How do you grip a protein surface where greasy side chains lie right beside charged ones? The site on this DUF1652 domain-containing protein from Pseudomonas mixes leucine, isoleucine, valine and alanine with serines and charges of both signs, mostly on helices. A binder has to cover the nonpolar parts without stranding polar groups away from water. Here the candidate is a helical minibinder of 79 residues. All the structures and binding outcomes that follow come from computation, not experiment.

The target sequence: MLSHLELRHLFESAFLPTECKCTVSSDRTISIQLINPRTRKVEVSRSAVPISGLTSSRAIANLVAELKEELRIWPIAHQDLRHNRR

The starting binder: MSKEEVIKEIFNELKNVEDFFEIKVLILIKFRKYDSDDEELFRRVIRKVSEAEQKNGHPLNPEELRLEGYKLVEEIFNQ

A model of the two together, with the target as the first chain:
């Protein structure tokens, strides 16, 4: 099993160039925030992810892919209409 | 679990990777099942995968990624 520091490193490097803040909590969960570099706002957030579910490369890769897809969809559906155009 | 068995598992899963990040995670997770506390291993994997990614400078297709993954595993386990 990867250490908390190793998990944090992996997630924080997974979304470049998008900034990712990864926090490991004492309850053995991880929170992931994807931050818009222009506005400094959190565009995608996932909290309370159990570290026990991150024991395979497929599980980690799937979570990363889900967050990347949310980042792509969320700005188009919400931010494009309210943030950059208005 | 033997080192050879870990390597074989890594090779089998390399067919599903889509980028260098997945190769890095795959190697780390599988090898941690063999050697749970080798901090030098973590640093070596990070360094070797980063070097390979920089060398390419462009996206690789799945077959190219698989080949790079095989090379990386061999380099990492050689020292």
């Amino acid at each position: 099993m990867l250490s908390h520091l190793e998990l944090r490193h992996l997630f924080e490097s997974a979304f470049l160039p998008t900034e990712c803040k990864c926090t490991v909590s004492s309850d053995r969960t991880i929170s992931i925030q994807l931050i818009n570099p222009r506005t400094r706002k959190v565009e995608v957030s996932r909290s309370a992810v159990p570290i026990s579910g991150l024991t395979s490369s497929r599980a980690i890769a799937n979570l990363v892919a889900e967050l990347k897809e949310e980042l792509r969809i969320w700005p188009i559906a919400h931010q494009d209409l309210r943030h950059n155009r208005r | 679990m033997s080192k050879e068995e870990v390597i074989k598992e890594i090779f089998n899963e390399l067919k599903n990777v889509e980028d260098f990040f997945e190769i890095k995670v795959l190697i780390l997770i599988k090898f941690r099942k063999y050697d749970s506390d080798d901090e030098e291993l973590f640093r070596r994997v990070i360094r070797k995968v980063s070097e390979a990614e920089q060398k390419n400078g462009h996206p690789l297709n799945p077959e190219e990624l698989r080949l790079e993954g095989y090379k990386l595993v061999e380099e990492i386990f050689n020292q």

The binder's second helix lies across the target's Leu10, Ala14, Ile60 and Val64, while its third reaches Glu6 and His9. Each design makes a few replacements in the baseline, the best binder so far, and is compared with it.

## Design 1: positions 46 and 70

What does I46F+Y70R do? Predicted binding is about unchanged, so the baseline stays. The binder's Ile46, on the third helix, only grazes the target's His9, whereas the larger Phe46 rests against both His9 and Leu10. That extra contact brings no evident gain. Position 70, on the fourth helix, has no lasting contact with the target as either residue.

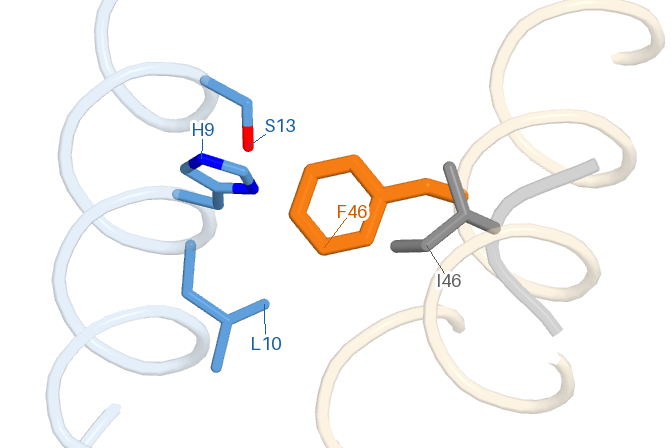
I46F beside the target's His9, Leu10 and Ser13, with the old side chain in gray, the new one in orange and target residues in blue. Throughout, dashed lines are the polar contacts of just the one model drawn; a bond that most other predictions lack is treated as absent in the text.

## Design 2: positions 28, 29 and 46

How does L28F+I29R+I46K fare? It is predicted to bind far more weakly, with no reliable bound structure. In the baseline, the binder's Leu28 touches the target's Leu10, and Ile29 sits against Leu2, Ser56 and Ser57. Added bulk and two new charges may suit these partly nonpolar surroundings poorly, but their effects cannot be separated.

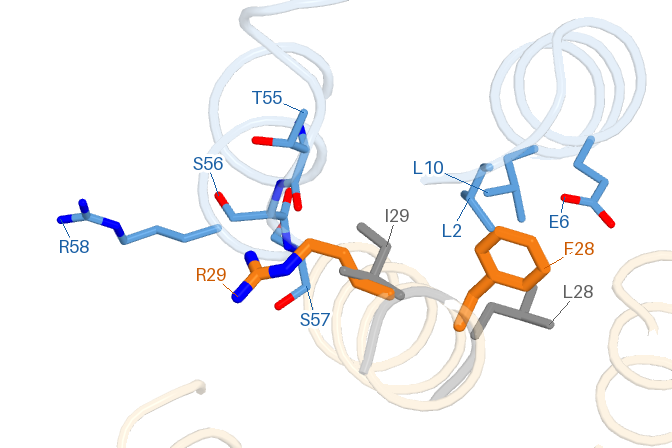
I29R and L28F overlaid on the baseline's pose, near the target's Leu2, Leu10, Ser56 and Ser57.

## Design 3: positions 32 and 54

What happens with R32K+Q54R? Predicted binding hardly moves, and the baseline stands. The binder's Arg32, on the second helix, forms a salt bridge with the target's Glu6. Lys32 keeps that bridge and also lies against Met1 and Leu2, suggesting that either long, positive side chain will serve. Position 54 makes no persistent contact before or after.

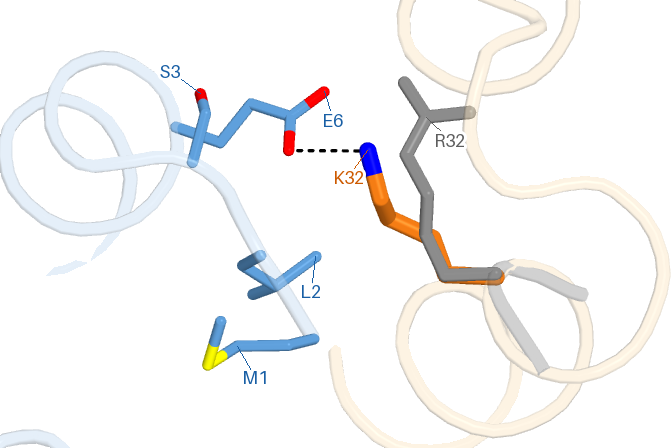
R32K with the target's Met1, Leu2, Ser3 and Glu6.

## Design 4: positions 25, 28 and 29

What comes of V25N+L28G+I29H? The design is predicted to bind much more weakly, and its placement is uncertain. The binder's Val25 normally nestles among the target's Leu10, Ser57 and Ile60. Making positions 25 and 29 more polar while deleting the side chain at 28 probably strips away much of the second helix's hydrophobic face. Glycine can also destabilize a helix.

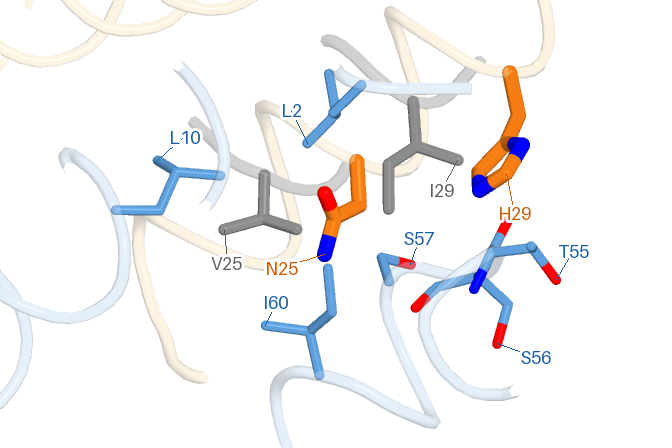
I29H and V25N on the baseline's pose, near the target's Leu2, Leu10, Ser57 and Ile60.

## Design 5: positions 24 and 25

Where does K24R+V25R lead? To far weaker predicted binding, without a dependable model of the complex. The binder's Lys24 and Val25 both contact the target's Leu10. Lysine to arginine is a modest change, so the likelier culprit is Arg25, which puts a long, charged group where a compact hydrocarbon sat.

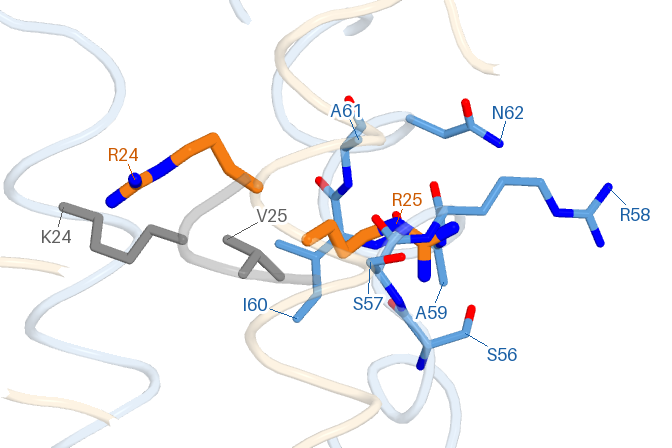
V25R and K24R superimposed on the baseline's pose, near the target's Ser57, Arg58, Ile60 and Ala61.

## Design 6: positions 18, 46 and 71

What is the effect of E18R+I46F+K71R? This design is predicted to bind more tightly and becomes the baseline. The binder's Glu18, in a loop, has no stable contact, but Arg18 hydrogen bonds to the target's Asn62, despite nearing the like-charged Arg58. Phe46 covers the target's His9, Leu10 and Ser13, while position 71 stays out of the interface. Since I46F brought no gain in design 1, Arg18 is a plausible contributor, though it is not tested alone.

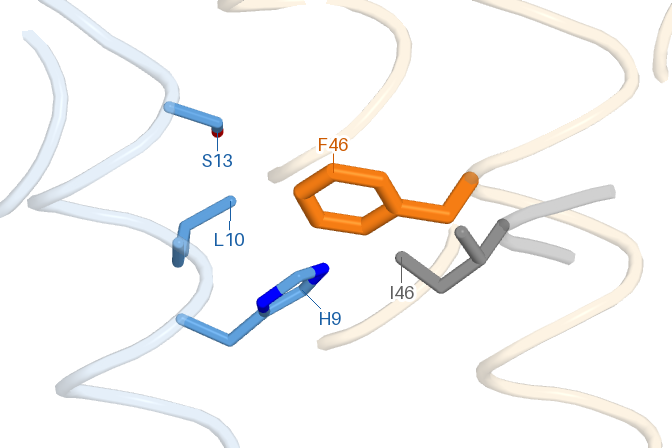
I46F against the target's His9, Leu10 and Ser13.

## Design 7: positions 16, 42 and 46

How does N16W+F42Y+F46S compare? Tighter binding is predicted, and all three replacements carry forward. On the binder's first helix, Trp16 trades a backbone hydrogen bond with the target's Arg58 for packing against it. On the third, Tyr42 keeps phenylalanine's contacts with the target's Glu6 and His9, adds Leu10, and hydrogen bonds to the backbone of His9 and Leu10.

Ser46 gives up its predecessor's contacts, perhaps leaving room for the tyrosine. Elsewhere, the binder's Glu13 gains a hydrogen bond to the target's Ser57, and Phe21 loses touch with Ile60. No single replacement can claim the improvement.

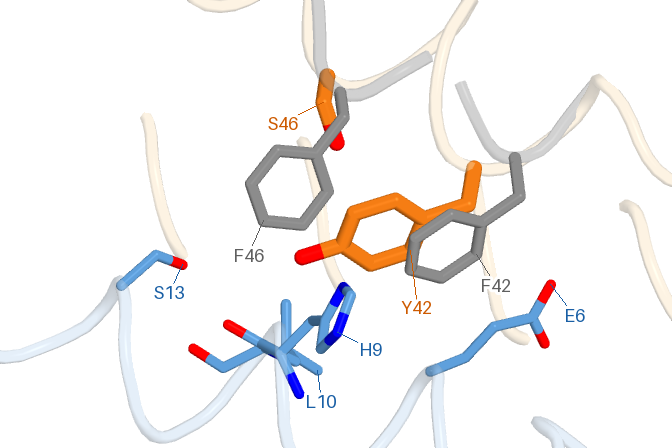
F42Y and F46S with the target's Glu6, His9, Leu10 and Ser13.

## Design 8: positions 22, 29 and 42

What about E22V+I29M+Y42W? It is predicted to bind far more weakly, and no convincing complex emerges. In the baseline, the binder's Glu22 leans on the target's Ala61, and Ile29 now reaches Ile60 too. Tryptophan may be too large for Tyr42's niche, and valine is a poorer helix former than glutamate, but the cause is unresolved.

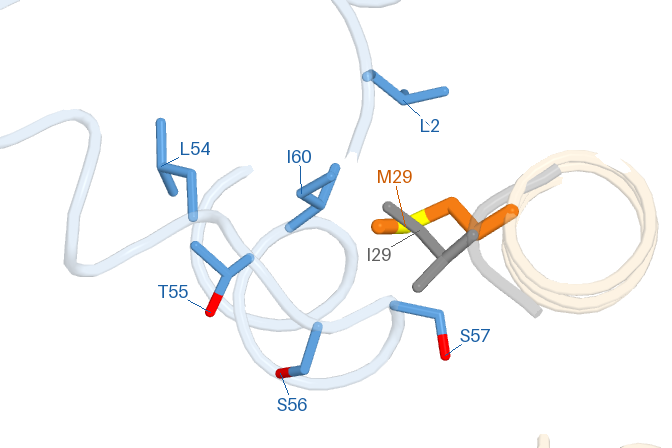
I29M near the target's Leu2, Thr55, Ser56, Ser57 and Ile60.

## Design 9: positions 32 and 42

How does R32K+Y42Q turn out? The pair is predicted to bind more weakly. The binder's Lys32 preserves the salt bridge to the target's Glu6. Gln42 touches Glu6 and hydrogen bonds to its backbone, but abandons His9 and Leu10. With R32K tolerated in design 3, losing the aromatic ring is the more probable explanation.

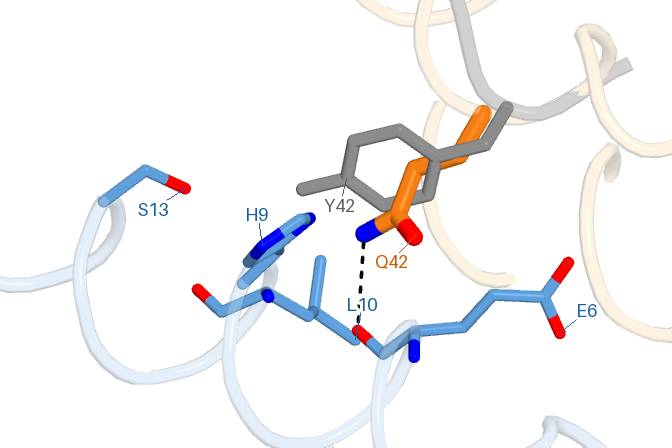
Y42Q beside the target's Glu6, His9, Leu10 and Ser13.

## Design 10: positions 21 and 42

What follows from F21R+Y42F? Predicted binding is much weaker, with no trustworthy docked arrangement. The binder's Phe21, on the second helix, covers the target's Leu10, Ala14 and Val64, a nonpolar patch with little to offer a charged arginine. Phe42 merely restores the starting residue, so suspicion falls mainly on Arg21.

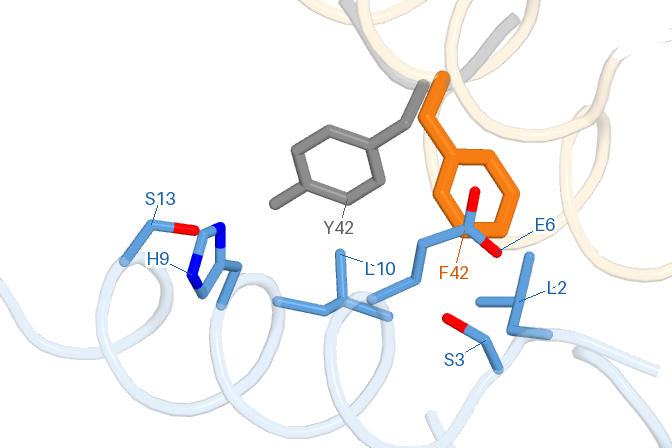
Y42F placed on the baseline's pose, near the target's Glu6, His9 and Leu10.

## Design 11: positions 18, 22 and 29

What does R18F+E22R+I29Y bring? This design is predicted to bind far more weakly, and where it would sit is unclear. The binder's Phe18 cannot make arginine's side-chain hydrogen bond to the target's Asn62. Arg22 reverses the charge beside the target's Ala61, and Tyr29 sets a rigid ring in isoleucine's place. Any of these could contribute.

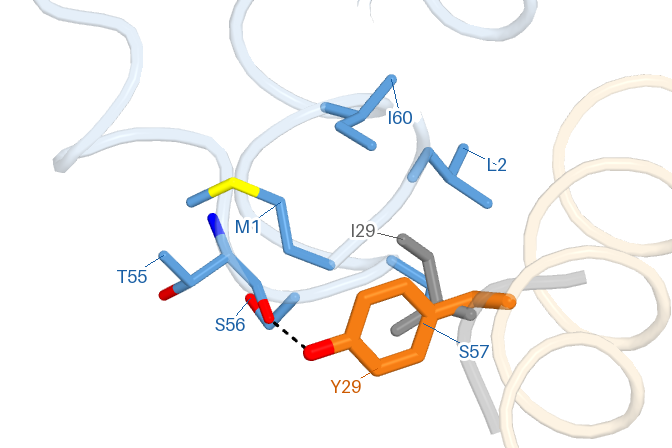
I29Y among the target's Leu2, Thr55, Ser56, Ser57 and Ile60.

## Design 12: positions 19, 21 and 28

How does the binder respond to D19Q+F21I+L28F? It is predicted to bind much more weakly, with no settled pose. The binder's Asp19 only brushes the target's Lys68, and Leu28 now just skims Leu2 and Leu10. Isoleucine at 21 may be too small to span the target's Leu10, Ala14 and Val64, although crowding by Phe28 or the lost negative charge could also matter.

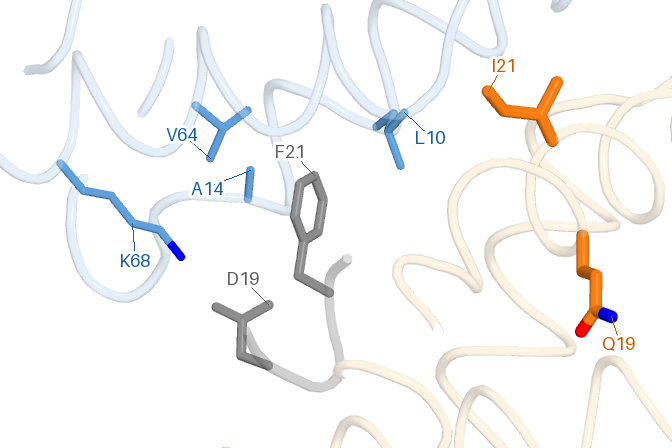
F21I and D19Q overlaid on the baseline's pose, with the target's Leu10, Ala14, Val64 and Lys68.

## Design 13: positions 32 and 42

What is the result of R32K+Y42F? It is predicted to bind about as tightly as the baseline, which is retained. The binder's Lys32 again pairs with the target's Glu6. Phe42 loses tyrosine's backbone hydrogen bonds but still packs against Glu6, His9 and Leu10. Design 9 differs only in having glutamine here, so the ring appears to matter more than the hydroxyl. This also strengthens the case against Arg21 in design 10.

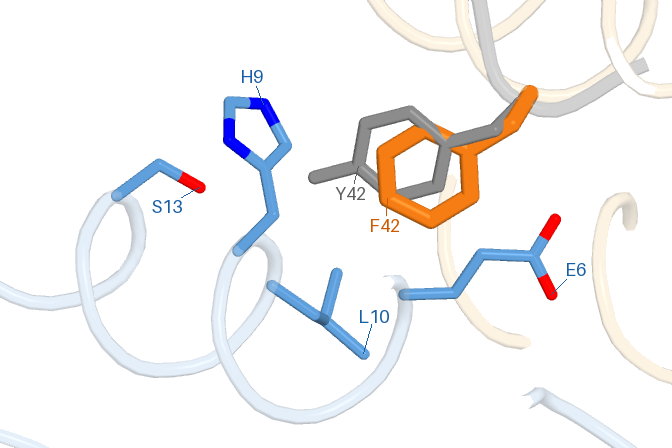
Y42F with the target's Glu6, His9, Leu10 and Ser13.

## Design 14: positions 25 and 32

Where does V25N+R32Y land? It is predicted to bind more weakly. The binder's Asn25 hydrogen bonds to the backbone of the target's Ser57 and still touches Ile60, but loses Leu10. Tyr32 lies against the target's Met1 and Leu2 and swaps the Glu6 salt bridge for a hydrogen bond. The binder's Glu13 and Arg18 also lose their bonds to Ser57 and Asn62. The new contacts apparently do not repay these losses.

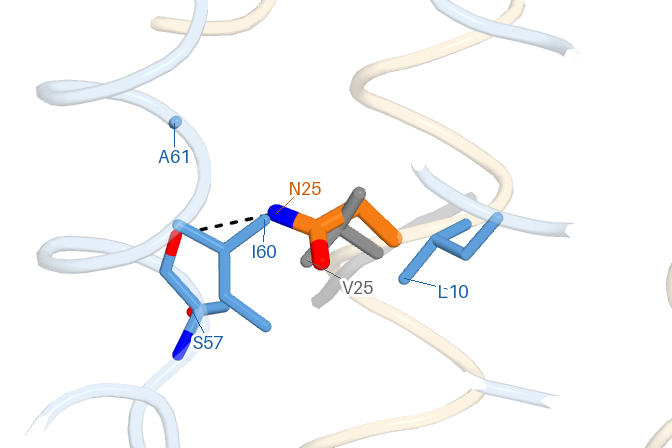
V25N amid the target's Leu10, Ser57, Ile60 and Ala61.

## Design 15: positions 22 and 42

What does E22M+Y42Q change? The prediction is for far weaker binding. The binder's Met22 keeps the contact with the target's Ala61, while Gln42 again retreats to Glu6. The binder's Arg18 lets go of Asn62, and its Glu13 switches from the target's Ser57 to a salt bridge with Arg58. The drop exceeds that of design 9, hinting that Glu22 offers more than its one contact reveals.

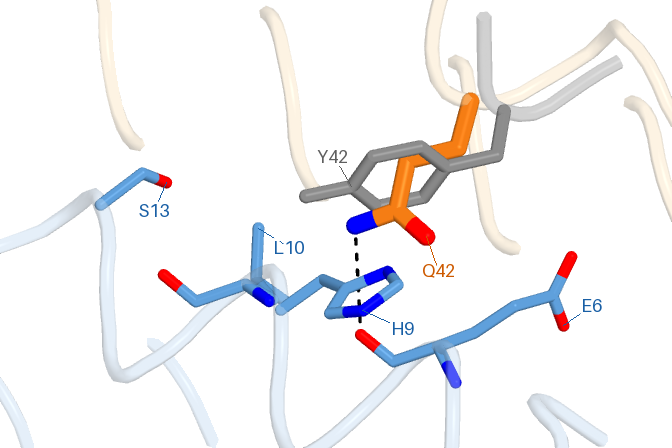
Y42Q near the target's Glu6, His9, Leu10 and Ser13.

## Design 16: positions 21 and 29

How does F21W+I29M perform? It is predicted to bind more tightly, making it the new baseline. The binder's Trp21 still covers the target's Leu10, Ala14 and Val64, and its indole adds hydrogen bonding to Ser13 and the Leu10 backbone. Flexible Met29 keeps all of isoleucine's partners and reaches the target's Thr55 too. The binder's Glu13 loses its bond to Ser57. Either replacement could drive the gain, and methionine now looks an unlikely sole cause of the loss in design 8.

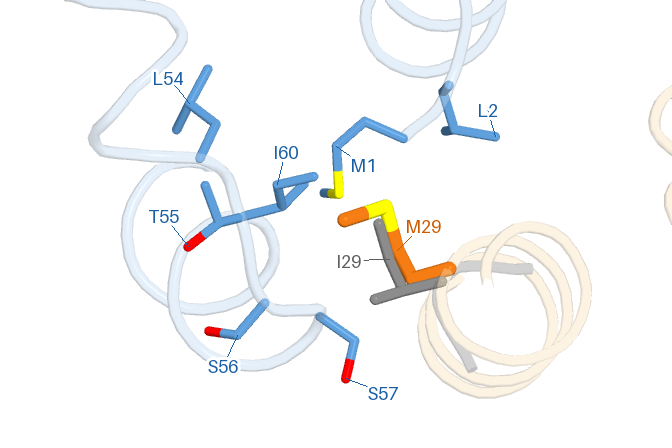
I29M alongside the target's Leu2, Thr55, Ser56, Ser57 and Ile60.

## Design 17: positions 32 and 53

What happens with R32H+E53Y? This pair is predicted to bind far more weakly. The binder's His32 stays against the target's Met1 and Leu2 and hydrogen bonds to the Met1 backbone, but the Glu6 salt bridge disappears. The binder's Tyr42 also loses its backbone hydrogen bonds. Position 53 makes no sustained contact either way, so the shorter, mostly neutral histidine is the likelier cause.

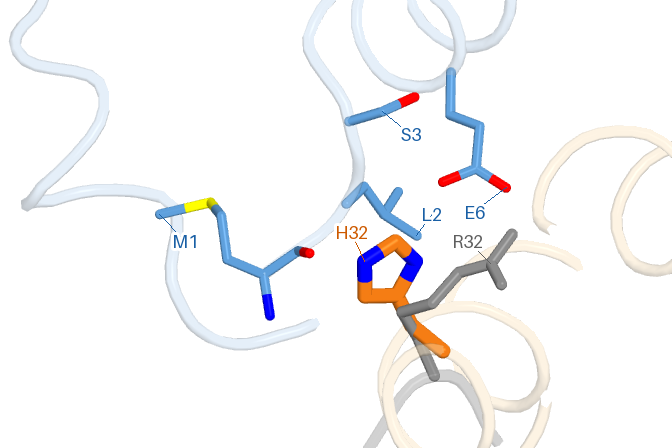
R32H with the target's Met1, Leu2, Ser3 and Glu6.

## What this target wants

Design 16 is the best overall. It carries N16W+E18R+F21W+I29M+F42Y+I46S+K71R, has a confidently modelled interface, and is predicted to bind far more tightly than the starting binder.

Its sequence: MSKEEVIKEIFNELKWVRDFWEIKVLILMKFRKYDSDDEELYRRVSRKVSEAEQKNGHPLNPEELRLEGYRLVEEIFNQ

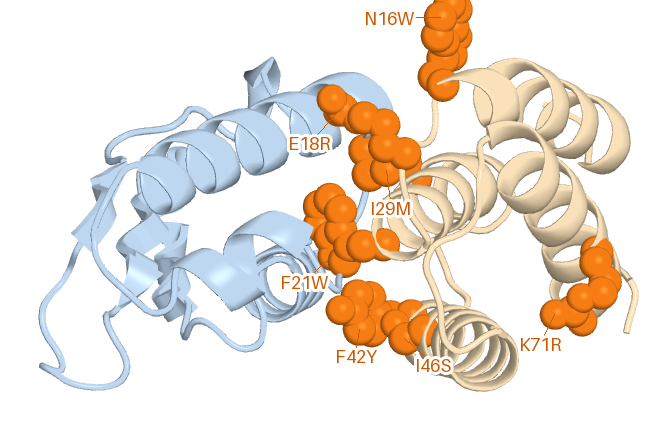
The final complex, with the target in pale blue, the binder in pale orange and side chains that differ from the start as orange spheres.

The predictions favor a hydrophobic core built around the target's Leu10. That means a large aromatic at binder position 21, with tryptophan also offering hydrogen bonds, a compact valine at 25, and a nonpolar chain such as methionine or isoleucine at 29. At 42, tyrosine or phenylalanine supplies a ring to lie against the target's Glu6, His9 and Leu10.

Around that core, they favor arginine or lysine at binder position 32 to pair with the target's Glu6. The best design also sets its Arg18 against the target's Asn62 and its Asp19 against Lys68, and keeps Glu22 and Leu28, whose replacements appear only in designs predicted to bind more weakly.

With the caution that replacements always come in groups, the predictions argue against positive charge at 21, 25 or 29, asparagine at 25, glutamine or tryptophan at 42, and giving up the salt bridge at 32.